# Minibinder design against a Flavobacterium Rieske domain-containing protein

The target is a Rieske domain-containing protein from Flavobacterium.

Target sequence: MKKIWLLTLFVSVLFSCSDSGKSNKNPNLPNYSVNAYLDTNLPLYSNLKFISNPVFVPNFGAQGLIVIKTGEGTYNAFDAACPNEAANACAPLKIDGLNAVCSCDKSAYNLFSGLGNKEYPLKQYRAQLTGTVLHIYN

Starting binder sequence: NPFSEEEEKEILREIKKITKKIIQILADLIEVRRKDLKAAQKNGASPEIISGLIKIMEFLVKELNKYKEIYEELRSELQ

Co-folded model of the target and the binder:
Amino acid sequence: MKKIWLLTLFVSVLFSCSDSGKSNKNPNLPNYSVNAYLDTNLPLYSNLKFISNPVFVPNFGAQGLIVIKTGEGTYNAFDAACPNEAANACAPLKIDGLNAVCSCDKSAYNLFSGLGNKEYPLKQYRAQLTGTVLHIYN
Amino acid sequence: NPFSEEEEKEILREIKKITKKIIQILADLIEVRRKDLKAAQKNGASPEIISGLIKIMEFLVKELNKYKEIYEELRSELQ
Repeated sequence: MKKIWLLTLFVSVLFSCSDSGKSNKNPNLPNYSVNAYLDTNLPLYSNLKFISNPVFVPNFGAQGLIVIKTGEGTYNAFDAACPNEAANACAPLKIDGLNAVCSCDKSAYNLFSGLGNKEYPLKQYRAQLTGTVLHIYN
Repeated sequence: NPFSEEEEKEILREIKKITKKIIQILADLIEVRRKDLKAAQKNGASPEIISGLIKIMEFLVKELNKYKEIYEELRSELQ
């Protein structure tokens, strides 16, 4: 009985609707409006043509964006603000390999998952590629 | 349902922990393959080798994203 119920509980989680903005609840970070267009043909953004080569983009969101290609036509875009610190309390997250690292609390967040070891993950924005232009928005 | 609400939440917390560990393992595997790709590119490896490493990385990222979706659903359920 308990084993069967555990299987049904696990299966129900797997069949839940995904793709909504469920990870947006973070009391530390305000909802900044983001509407950025990055042309991947420009030298500044040419690293975004290749998987696992993250780029920092200043002057969007709370403290800029960290953007990484995750597959063919797929991207992750995150706010560079430390998600477990008050907004603007720390310098922007620093890119270190495939991680973003907070200078204030030394927490590291993986740029493919957005996850670290503290309570809140990276604040993530939507990213959609059209032709060579990456549109990042909330 | 043989479980109390609190027993169900405790079980979900354990599943969430395991899911996070799986995500971390996938992230570590991706890091290893990234280093392999950079080394292969530096050493002038064939286009077949480069393409194979990229395909492996894309597969690992796809798997990571699957478990990330499960993790976020569990996190939402436990709020």

All structures and effects on binding described here come from calculation rather than experiment.

Step 1. L64Y replaces a leucine in the binder's second helix that rests against target F112 and S113. The calculation disfavors the substitution, and the variant has no reliably predicted binding mode. The larger, hydroxyl-bearing ring may not fit the space that leucine fills.

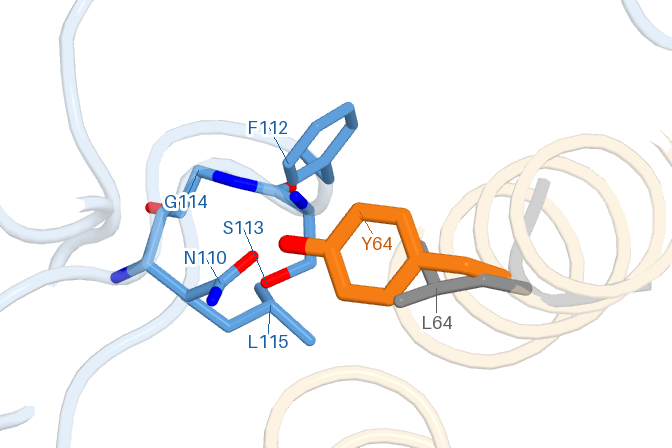
L64Y, overlaid on the earlier design's pose near target F112 and S113, with the old side chain gray, the new one orange and target residues blue. Throughout, dashed lines are the polar contacts of just the one model drawn; the text goes by what most predictions agree on, which may be fewer bonds.

Step 2. K20Q changes a lysine in the binder's first helix that hydrogen-bonds to the backbone of target G116. This is predicted to be damaging, and the binder's placement becomes uncertain. Glutamine can also donate a hydrogen bond, but it is shorter and may not reach.

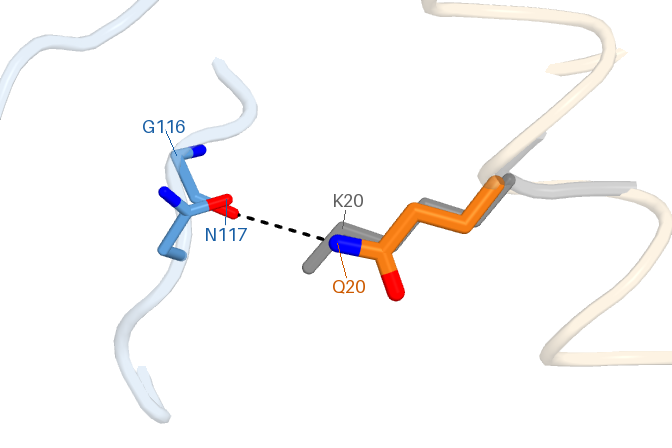
K20Q beside target G116 and N117.

Step 3. Y71W enlarges an aromatic residue in the second helix that lies against target L115. The calculation shows essentially no preference, so the working design keeps tyrosine. Tryptophan meets the same leucine, which suggests that either ring supplies the nonpolar surface needed.

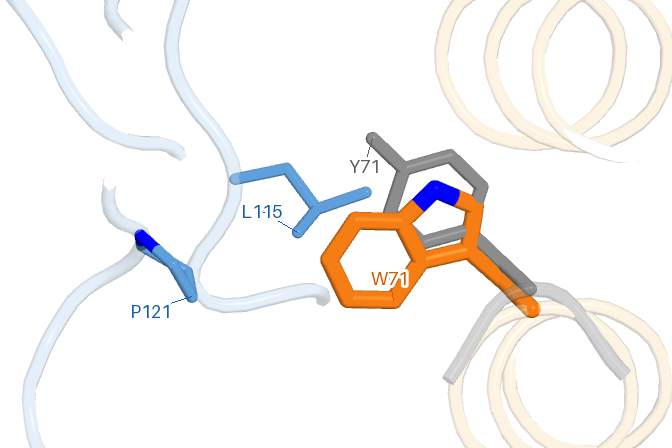
Y71W with target L115 and P121.

Step 4. E72D shortens an acidic side chain in the second helix that only grazes target L115. The substitution is favored by the calculation and enters the working design. D72 has no persistent contact with the target, while binder K68 gains contact with L115 and loses its hydrogen bond to target Q124. Any benefit is probably indirect, perhaps from drawing a charge away from the nonpolar L115.

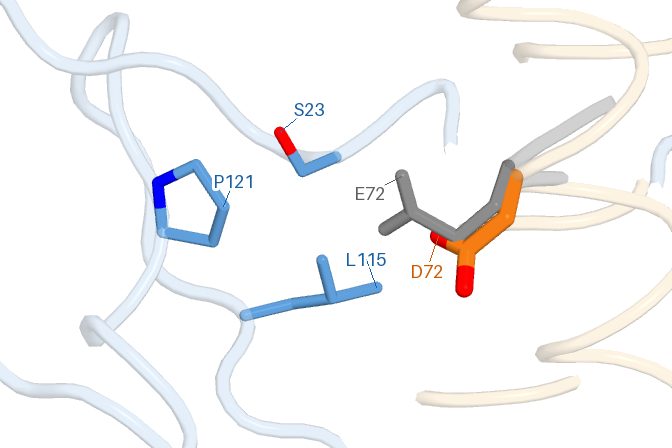
E72D with target S23, L115 and P121.

Step 5. L12I+K38H+E73D alters three binder residues: L12 and K38 in the first helix, which respectively touch target L9 and hydrogen-bond to target N53, and E73 in the second, which lies against target S16. The combination is predicted to be damaging. I12 loses steady contact, H38 only brushes N53, and D73 skims target V13 and S16 to S18. Each new side chain has less reach, a plausible cause, but their effects cannot be separated.

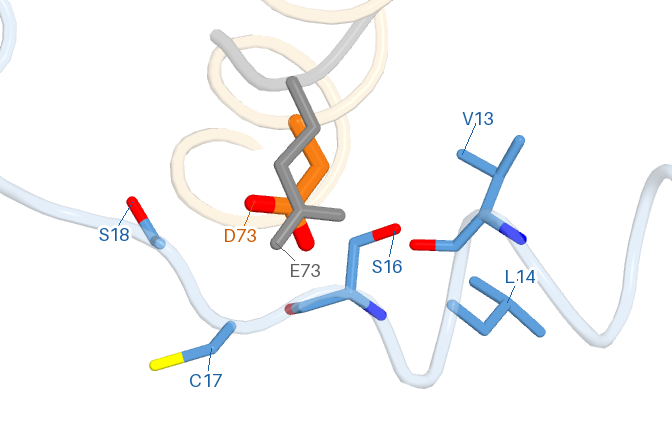
E73D near target V13, L14, S16, C17 and S18.

Step 6. P2W replaces a proline in the binder's N-terminal loop that sits against target K2 and W5. The result is disfavored by the calculation. Tryptophan keeps the same partners, and binder A27 gains contact with target N110, so the contacts do not explain the loss. Proline's rigidity may help to shape the loop.

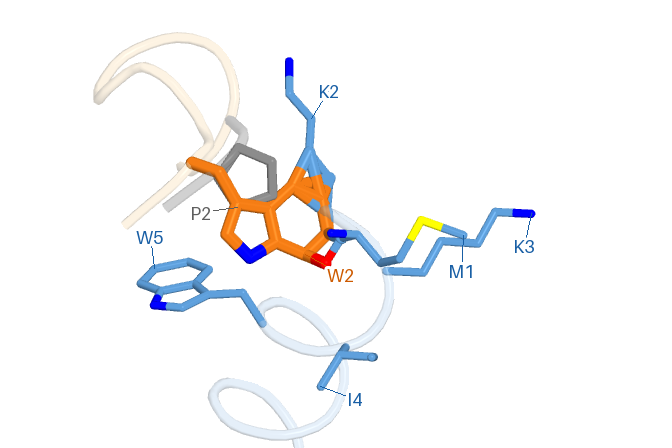
P2W beside target residues M1 to W5.

Step 7. E31Y+E58R+R75K changes binder E31, which grazes target L98 from the first helix, and two residues of the second: E58, close to the like-charged target E72, and R75, against target P121. The set is predicted to be severely damaging and leaves no dependable model of the complex. Reversing the charge at 58 could in principle relieve repulsion, but any such gain is outweighed, and no single substitution can be blamed.

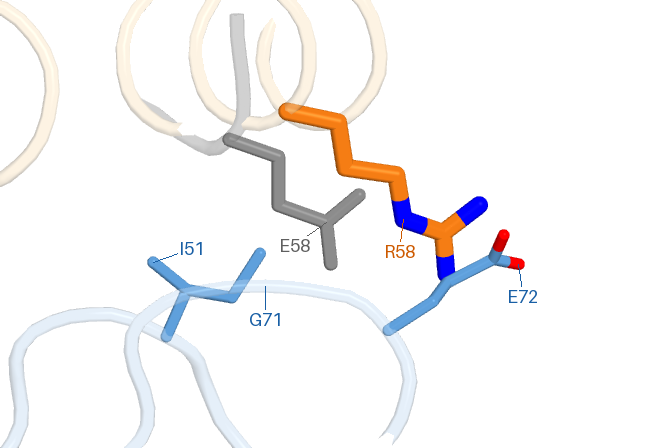
E58R near target I51, G71 and E72.

Step 8. N1Y swaps the binder's first residue, which touches target W5, for an aromatic one. The calculation disfavors it. Y1 forms no lasting contact and binder P2 loses target K2, although binder I54 picks up target I51. A ring on a flexible chain end may be too poorly held to stack on W5.

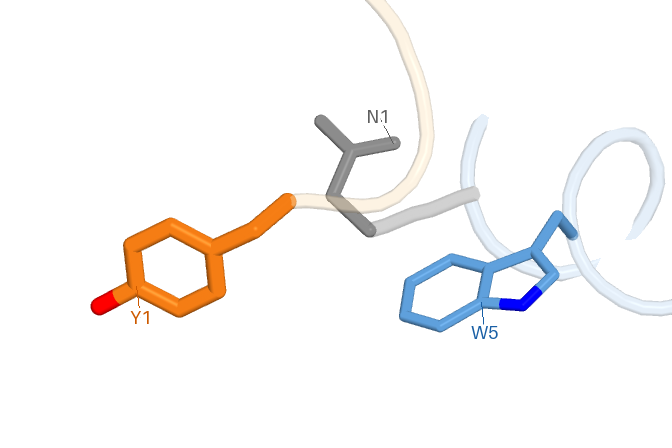
N1Y with target W5.

Step 9. A27V adds bulk to a first-helix position where alanine scarcely reaches target N110. This is predicted to be highly advantageous, and the working design takes it on. V27 now sits against N110, binder R34 gains a hydrogen bond to target S52, and binder I54 meets target I51. Valine's extra methyl groups probably fill a small gap and help to seat the neighboring interface.

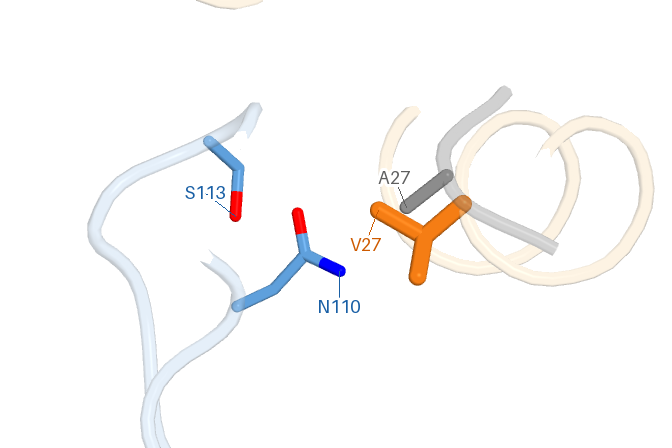
A27V with target N110 and S113.

Step 10. Y71W+R75F+S76N remodels the end of the binder's second helix. Y71 rests on target L115, R75 touches target P121 and hydrogen-bonds to the backbone of target E119, and S76 grazes target K22. The calculation favors the combination, and all three are carried forward. W71 spans L115 and P121, while F75 gives up the hydrogen bond and lies against target N24, Y120 and P121. Binder N76 and D72 both hydrogen-bond to N24, and binder R34 loses contact with target G97. Rings around a proline, with polar partners for N24, plausibly suit this patch. Y71W alone was neutral in an earlier design, but no one substitution can be credited here.

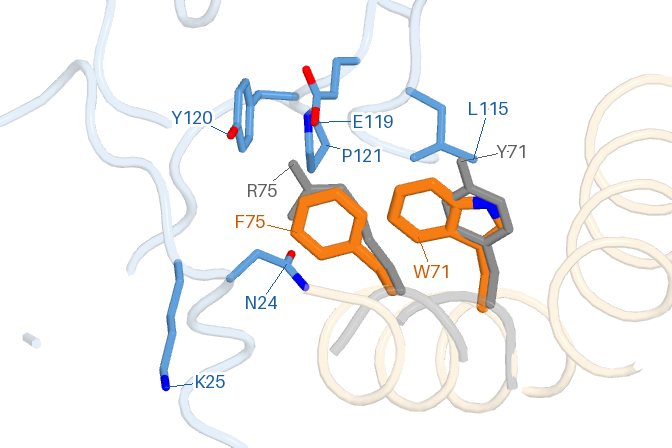
R75F and Y71W with target N24, L115, Y120 and P121.

Step 11. E8Q+V27F+I54E changes binder E8 and V27 in the first helix, which contact target L9 and N110 respectively, and I54 in the second, which contacts target I51. The calculation strongly disfavors this variant. F27 spreads over target L98, N99, N110 and F112, but Q8 only brushes L9 and E54 loses steady contact. The binder's P2 also leaves target K2, and hydrogen bonds from binder R34 to S52 and binder D72 to N24 are lost. Placing a charge beside the nonpolar I51 may be part of the cost.

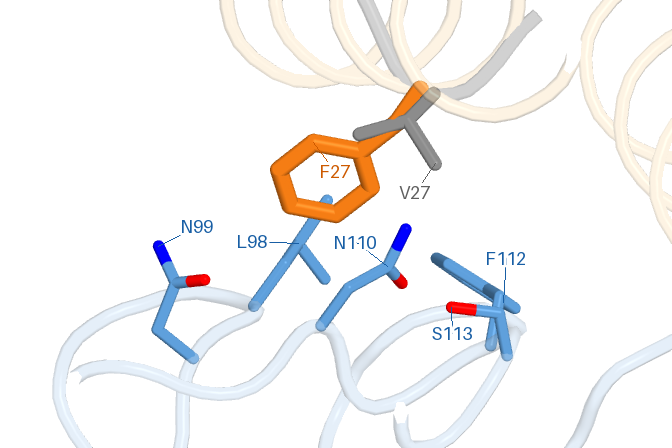
V27F with target L98, N99, N110 and F112.

Step 12. V27F on its own replaces the binder valine that sits against target N110. It is predicted to be damaging, though less so than the triple substitution, which suggests that E8Q, I54E or both added to that loss. F27 again reaches target L98, N99, N110 and F112. Further along the interface, binder D72 and F75 lose target N24, and D72 turns to target G21, K22 and S23. The ring may be too large for the gap, shifting the binder despite touching more of the target.

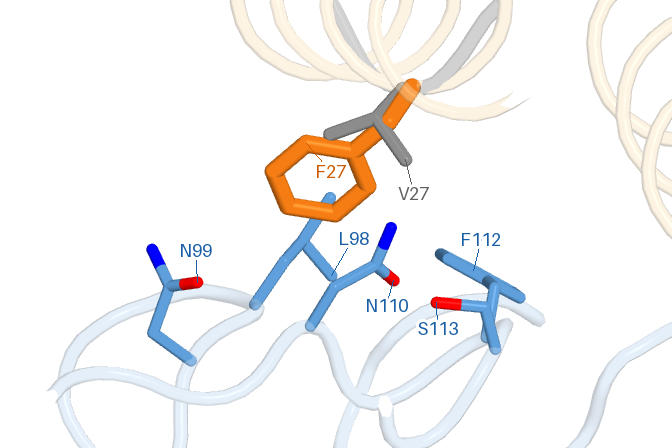
V27F among target L98, N99, N110, F112 and S113.

Step 13. I11F+L74F+Q79H replaces binder I11, which lies against target L6 and L9, L74, which lies against target V13, and the terminal Q79, which grazes target K25 and Y120. A large loss in binding is predicted. F11 adds target F10, F74 adds target S16, H79 skims target E119, and binder E7 forms a salt bridge with target K2. However, binder P2 loses K2, W71 loses target P121, and D72 loses its hydrogen bond to target N24. Extra bulk against the target's N-terminal helix may displace the binder, though the individual effects are unresolved.

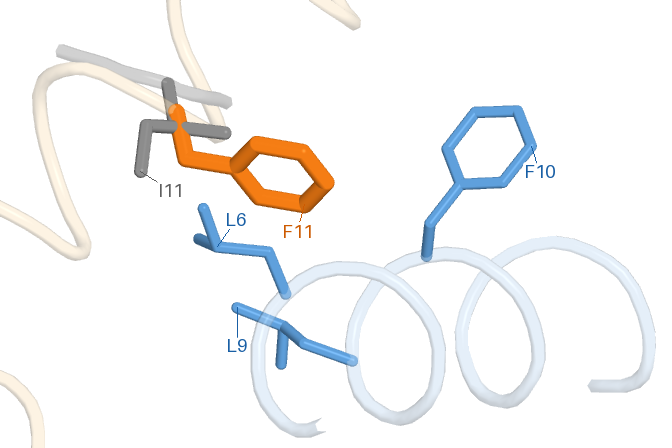
I11F with target L6, L9 and F10.

Step 14. V27R puts a long, charged side chain in place of the binder valine next to target N110. The calculation heavily disfavors it and yields no trustworthy binding mode. Taken with alanine, valine and phenylalanine, this points to a confined site suited to a compact nonpolar residue.

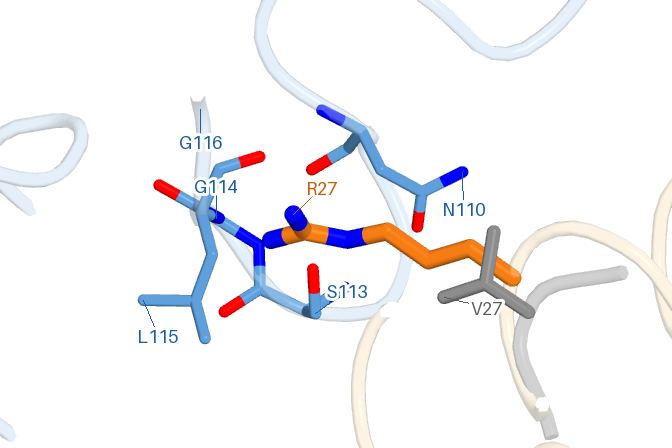
V27R, overlaid on the earlier design's pose near target N110 and S113 to G116.

Step 15. K20Y replaces the binder lysine that hydrogen-bonds to the backbone of target G116. The substitution is predicted to be tolerated without clear gain, so lysine stays. Y20 keeps the hydrogen bond and also lies against target L115 and G116. Since glutamine fared worse, a donor with long reach seems to matter more than positive charge.

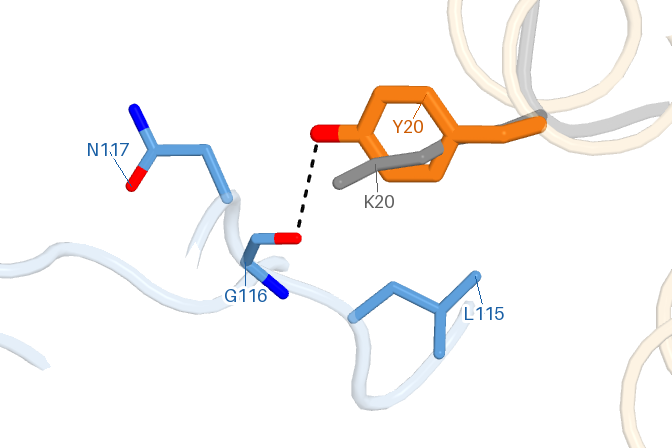
K20Y with target L115, G116 and N117.

Step 16. E73A trims a binder glutamate that, in the working design, only skims target V13, L14 and S16 to S18. Predicted binding is about the same, and the substitution is not retained. A73 settles against V13 and L14. Binder L12 and E77 gain contact with V13 and binder I70 with target F10, while binder L74 loses V13. The contacts appear to be redistributed with no net benefit.

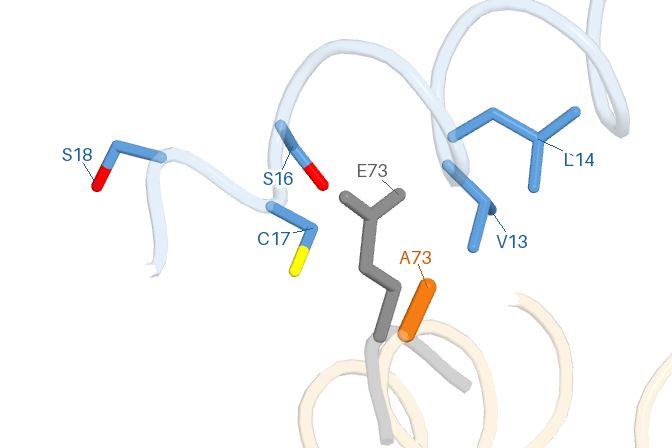
E73A with target V13, L14, S16, C17 and S18.

Step 17. E73V places a branched nonpolar residue at the same loosely engaged binder position near target V13 to S18. This too is predicted to be tolerated, with no advantage, and glutamate remains. V73 touches target V13 and C17. The similar results for glutamate, alanine and valine suggest that this side chain contributes little.

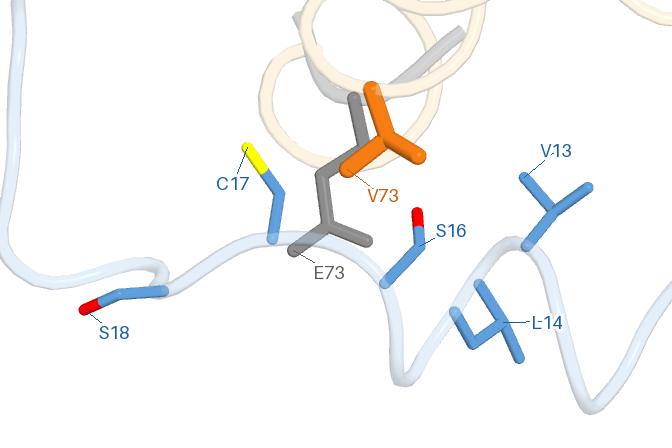
E73V near target V13, L14, S16, C17 and S18.

The best design overall is the working design from step 10, carrying A27V+Y71W+E72D+R75F+S76N. The calculation strongly favors it over the start and models its interface with confidence.

Final binder sequence: NPFSEEEEKEILREIKKITKKIIQILVDLIEVRRKDLKAAQKNGASPEIISGLIKIMEFLVKELNKYKEIWDELFNELQ

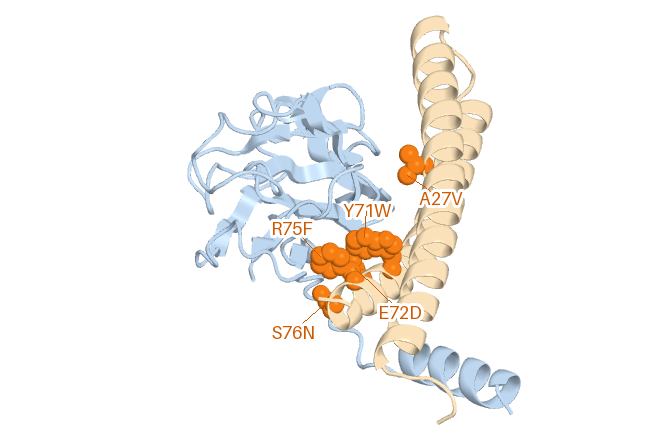
The final complex, with the target pale blue, the binder pale orange and the side chains that differ from the start shown as orange spheres.

For this target, the predictions favor a closely fitted, largely nonpolar face. At its center, binder position 27 needs a compact side chain such as valine against target N110, and leucine is preferred to tyrosine at 64, beside target F112 and S113. Binder I30 and V61 also cover F112, and I54 and M57 cover target I51. Aromatic residues at binder 71 and 75 around target L115, Y120 and P121 are favored as part of a set with D72 and N76, which hydrogen-bond to target N24.

Binder position 20 appears to need a long hydrogen-bond donor, lysine or tyrosine, for the backbone of target G116. Further modelled hydrogen bonds link binder R34, K38 and K68 to target S52, N53 and S113. The target's N-terminal helix is met mainly by binder P2, F3, I11, L12, I15, I70 and L74, while position 73 accepts glutamate, alanine or valine.

The predictions argue against phenylalanine or arginine at binder 27, glutamine at 20, and large rings at 1, 2 or 64. A charge at 54 and extra bulk at 11 and 74 are also suspect, though each was tried only in combination. Added contacts are not favored when they appear to come at the expense of the fit elsewhere.